Tuning a nanobody against a DUF4265 protein

The target is a protein containing DUF4265, a domain of unknown function, and the sequence shown may be only part of it.

Target sequence: MATANGQQTSGTSRTTFEVAFDLSPEAPDWPPVAVERLWGERTAVDSELRLLNVPFFARGVAYGDLVHVRPDHDRRELVFERLNGESGHSTVRITLLDGRARRDVQDRLRAAGCSWETAAQFAALLAVDVPADGDYRALRDWLTARSGEGAIEFQESAISARHLEQVPNFPA

Starting nanobody: DVQLQASGGGSVQAGGSLRLSCVASQNIDNFISLGWYRQVPGSQRERVALIFNGMTRYAGSVEGRFTISRDNAKNSIYLQMNNLKPEDSAVYYCRASDDDVYWGQGTQVTVSS

The site spans strand residues such as Thr95, Glu153 and Gln155, loop residues such as Trp30, Leu97 and Phe122, and helical residues such as Arg102 and Ser147. Numbering is sequential along each chain and follows no antibody scheme.

All structures here are computer predictions, and each effect is calculated at the modelled interface rather than measured. Each trial modifies the working design, the best so far. At first this is the starting nanobody, which has no reliable placement on the target.

What happens when the nanobody receives F52Y in CDR2, with D99S and V101Q in CDR3? The variant ranks lower. The replacements add a hydroxyl to an aromatic ring, remove a negative charge and make a hydrophobic position polar. Neither version docks convincingly, so no contact explains the drop.

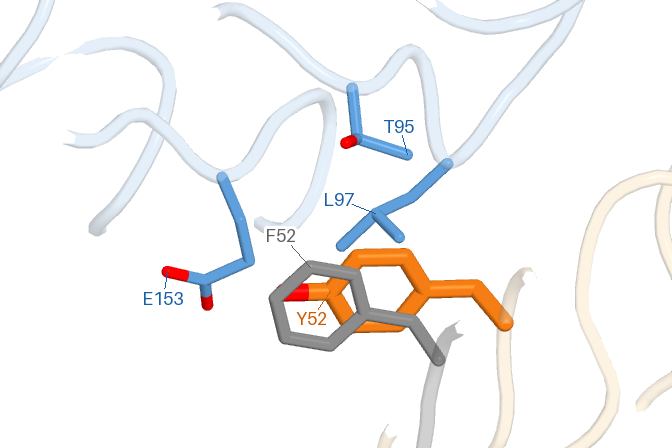
F52Y near target Thr95, Leu97 and Glu153, with the old side chain gray, the new one orange and target residues blue. Only one of the repeated predictions is pictured each time, with dashes for its possible hydrogen bonds; the text follows the consensus of the predictions, so the two can differ.

How does D100Y fare alone in CDR3? The predicted effect is negative. Tyrosine offers a broad ring where aspartate offered a small charged group, but the nanobody's position remains uncertain and the cause is unclear.

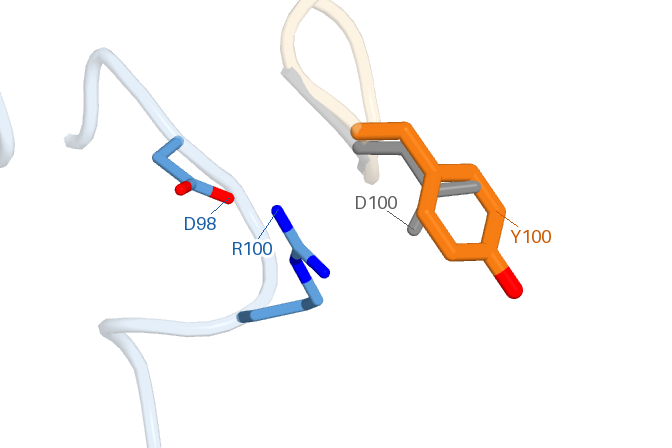
D100Y with target Asp98 and Arg100.

What about L50F and F52K in CDR2, together with R95S in CDR3? Predicted binding is weaker. In effect, the ring moves to position 50 and a positive charge moves from CDR3 to CDR2, still without a dependable binding mode.

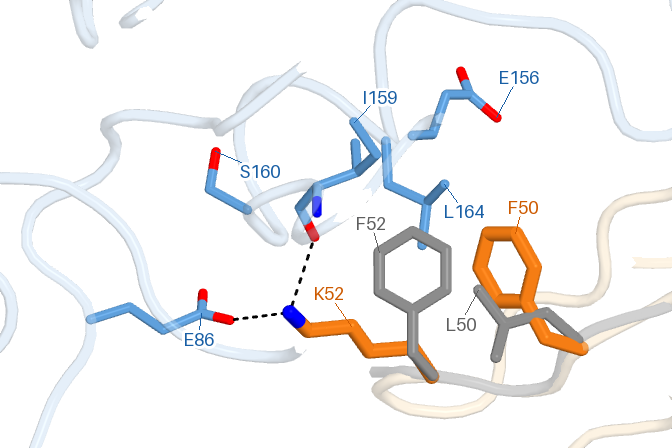
F52K and L50F, with the old binder laid onto the new pose, near target Glu86, Glu156 and Ile159.

Does it help to combine S33D in CDR1, R57E in CDR2 and R95P in CDR3? The set is predicted to destabilize the complex. It makes the nanobody more acidic and constrains its backbone with proline, but with no settled interface the blame cannot be assigned.

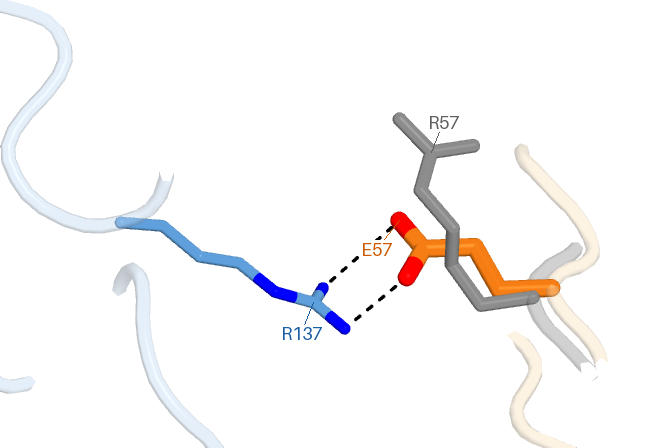
R57E, with the old binder laid onto the new pose, near target Arg137.

What follows from F52N in CDR2, with S97A and D99N in CDR3? This variant ranks lower. The nanobody gives up a ring, a hydroxyl and a charge, and its placement stays unresolved.

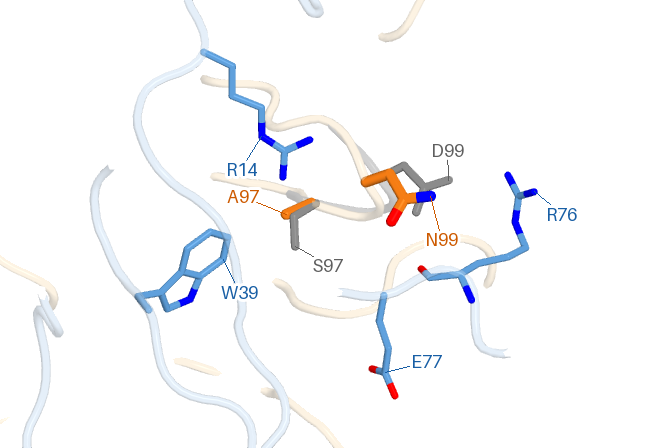
D99N and S97A, with the old binder laid onto the new pose, near target Arg14, Trp39, Arg76 and Glu77.

How do F52R in CDR2 and R95F and D100K in CDR3 act together? They are predicted to diminish binding. Exchanging the ring and the arginine while reversing another charge yields no trustworthy contacts. The starting nanobody remains the working design.

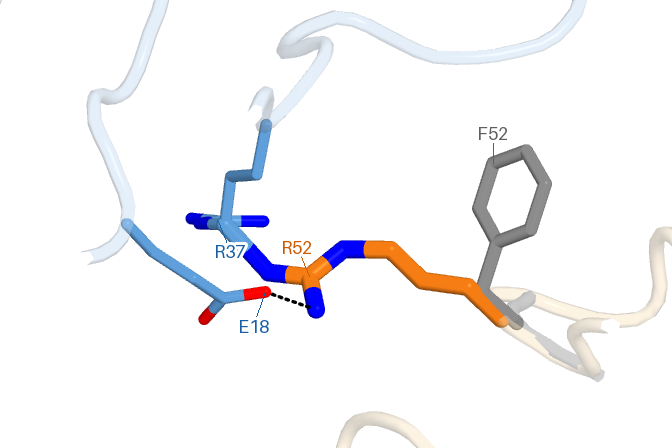
F52R, with the old binder laid onto the new pose, near target Glu18 and Arg37.

What does N53G do in CDR2? It is predicted to stabilize the complex greatly. The nanobody now takes up a definite position, with the backbone of its Gly53 hydrogen bonding to target Trp30 and Gln155. Glycine has no side chain and can adopt unusual backbone angles, which probably lets the loop approach closely enough to make these bonds. N53G enters the working design.

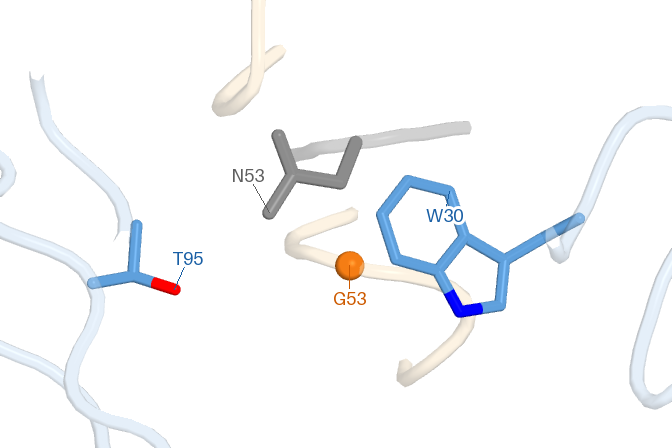
N53G with target Trp30 and Thr95.

What is the effect of R95V in CDR3? Predicted binding is much weaker. The nanobody's Arg95 hydrogen bonds to the backbone of target Leu97, and with valine the docking becomes uncertain again. A short hydrocarbon side chain cannot donate that bond, which may be an important anchor. Arginine stays.

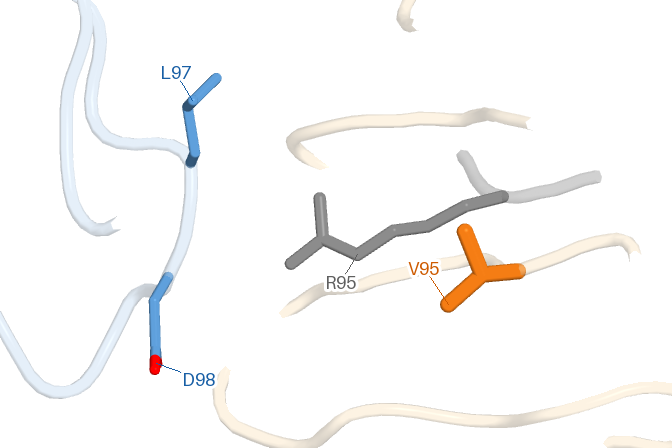
R95V with target Leu97 and Asp98.

How does the complex respond to D98G, also in CDR3? The predicted effect is strongly negative. The nanobody's Asp98 rests against target Phe122 and hydrogen bonds to the backbone of target Ala123 and Ala124. With glycine, no reliable placement remains. Losing the carboxylate could be responsible, as could a more flexible CDR3, and aspartate is kept.

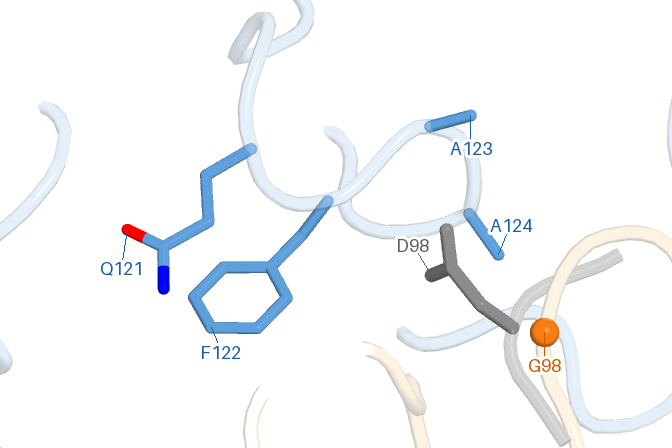
D98G, with the variant laid onto the earlier design's pose, near target Gln121, Phe122, Ala123 and Ala124.

Does V101M in CDR3 make a difference? Predicted binding is essentially unchanged. Both valine and the longer methionine lie against target Asp98, so the extra reach seems to find nothing useful. The working design keeps valine.

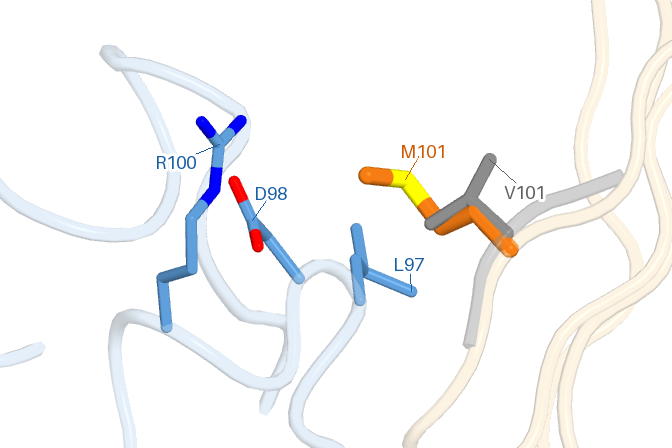
V101M with target Leu97, Asp98 and Arg100.

What comes of R57K in CDR2? It is predicted to boost binding. Arginine lies along target Glu153 and forms a salt bridge with it. Lysine preserves both interactions and adds a hydrogen bond to target Ser147, perhaps because its compact charged tip fits between the two partners. R57K is carried forward.

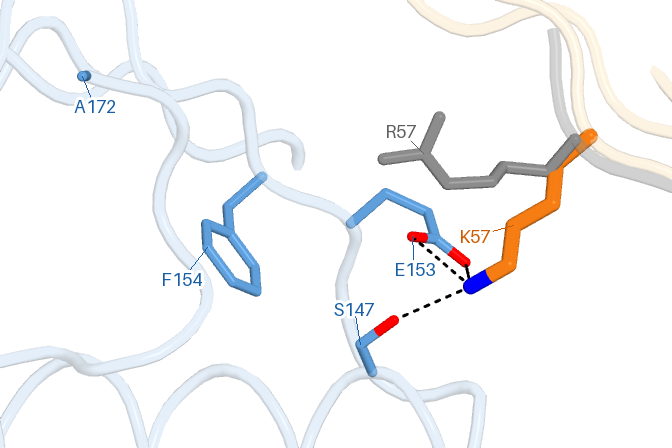
R57K with target Ser147, Glu153 and Phe154.

What if CDR2 receives G53R? The variant ranks far lower. In the current model the nanobody's Gly53 only grazes target Trp30, yet arginine leaves the complex without a credible arrangement. Slight contact need not mean spare room, and the long, charged side chain probably cannot fit here. Glycine is retained.

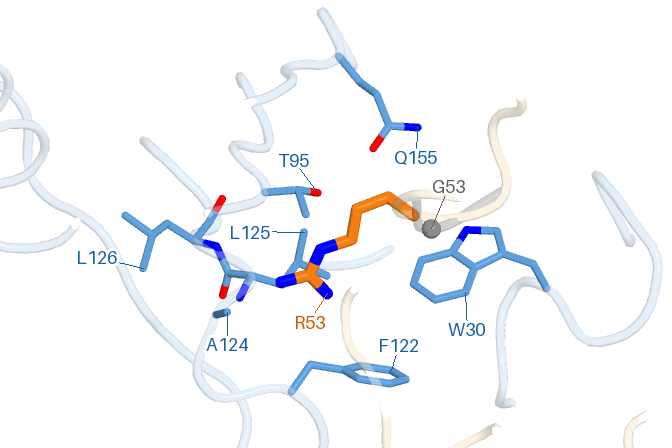
G53R, with the variant laid onto the earlier design's pose, near target Trp30, Thr95, Leu125 and Gln155.

How do I32V and S33G in CDR1 fare alongside M55S in CDR2? Predicted binding is stronger. The nanobody's Val32 keeps isoleucine's packing against target Thr95, Phe122 and Ala124, but gives up Trp30 and Leu125. Its Gly33 brushes target Leu97, where serine brushed both Thr95 and Leu97. Its Ser55 hydrogen bonds to target Gln155, which methionine only leaned against.

Elsewhere, nanobody Asn30 gains packing against target Gln121, and nanobody Phe52 gains a backbone hydrogen bond to target Gln155. Nanobody Asn72 loses its hydrogen bond to target Asp29, while nanobody Asp98 loses its contacts with target Phe122 and Ala123. Smaller side chains may let the loops settle differently, though no single replacement can be credited. All three join the working design.

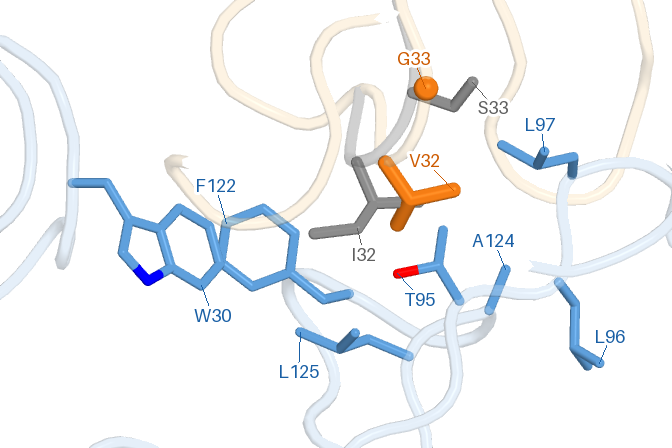
I32V and S33G with target Trp30, Thr95, Leu97, Phe122, Ala124 and Leu125.

What results from F31R in CDR1, with F52L and G53I in CDR2? They are predicted to destabilize the complex severely. Beforehand, nanobody Phe31 has only a marginal contact with target Phe122. Nanobody Phe52 packs against target Thr95, Glu153 and Gln155, and the backbone of Gly53 bonds to target Trp30 and Gln155. Afterward, the nanobody has no dependable position. Crowding by isoleucine would fit the earlier results at position 53, but the lost rings may also matter. None of the three is kept.

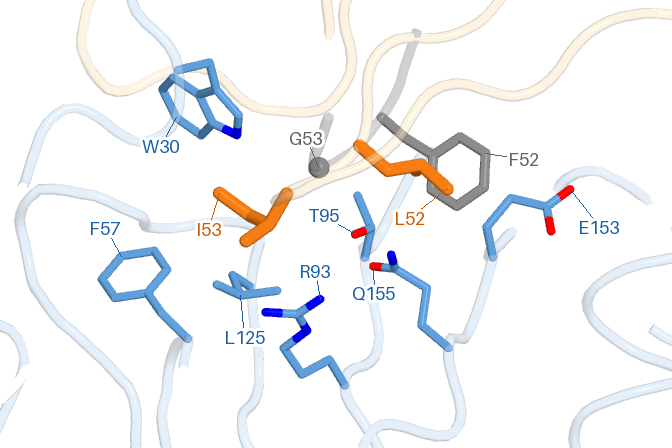
G53I and F52L with target Trp30, Arg93, Thr95, Leu125, Glu153 and Gln155.

What about N30D in CDR1, with G53H and K57R in CDR2? Predicted binding is far weaker. The nanobody's Asp30 loses the hydrogen bond and packing that asparagine made with target Gln121. Its His53 packs against target Trp30 and Thr95 in place of glycine's backbone bonds. Its Arg57 holds target Glu153 but loses Ser147.

Nanobody Val32 also parts from target Thr95 and Phe122, and nanobody Phe52 loses its backbone bond to target Gln155. Histidine may wedge the loops away from the surface, although its effect is not isolated. The working design is unchanged.

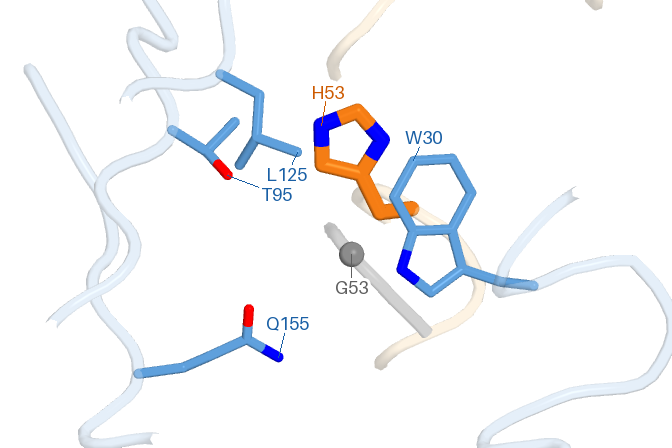
G53H with target Trp30, Thr95, Leu125 and Gln155.

How does R95A in CDR3 turn out? It is predicted to diminish binding sharply. The hydrogen bond to the backbone of target Leu97 disappears, alanine makes no lasting contact, and the nanobody docks differently. Since valine also fares badly here, arginine's reach and polar tip probably help hold the orientation. The replacement is discarded.

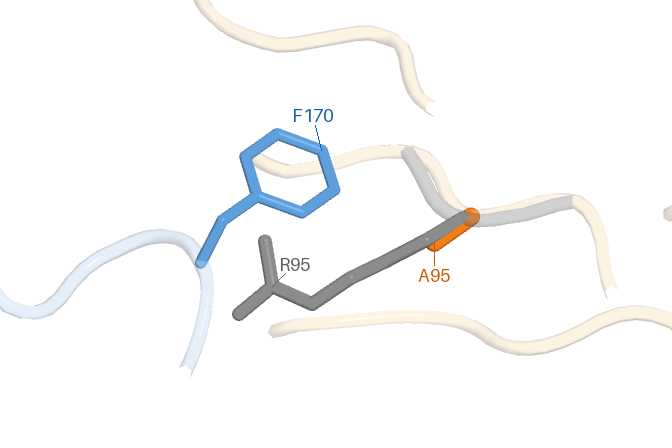
R95A, with the old binder laid onto the new pose, near target Phe170.

The best design overall carries I32V, S33G, N53G, M55S and R57K. It ranks far higher than the start, and its interface is predicted with confidence.

Final nanobody: DVQLQASGGGSVQAGGSLRLSCVASQNIDNFVGLGWYRQVPGSQRERVALIFGGSTKYAGSVEGRFTISRDNAKNSIYLQMNNLKPEDSAVYYCRASDDDVYWGQGTQVTVSS

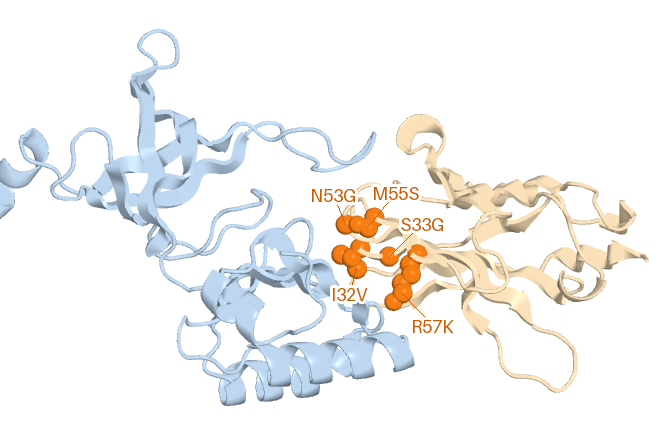
The whole final complex, with the target pale blue, the binder pale orange and side chains that differ from the start as orange spheres.

The predictions favor a CDR2 that lies close against the target. Glycine at nanobody position 53 lets the backbone bond to target Trp30 and Gln155, and Ser55 adds another bond to that glutamine. Hydrophobic packing comes from nanobody Val32 against target Thr95, Phe122 and Ala124, from Leu50 against target Leu97 and Glu153, and from Phe52 against target Thr95, Glu153 and Gln155. Target Glu153 also pairs with positive charges at nanobody Arg47, in the framework, and at position 57, where lysine is preferred and also reaches target Ser147.

In CDR3, the models favor a long hydrogen bond donor, Arg95, which joins Ser97 in bonding to the backbone of target Leu97. Nanobody Asp99 forms a salt bridge with target Arg102 and a backbone bond with target Gly99, while in CDR1 Asn30 bonds to target Gln121. These last contacts, like those of Ser97, are not tested in isolation. Nanobody position 101 accepts valine or methionine about equally.

The predictions argue against bulk at nanobody position 53, short nonpolar side chains at 95, and glycine in place of its Asp98, even though that aspartate is not among the final design's main contacts.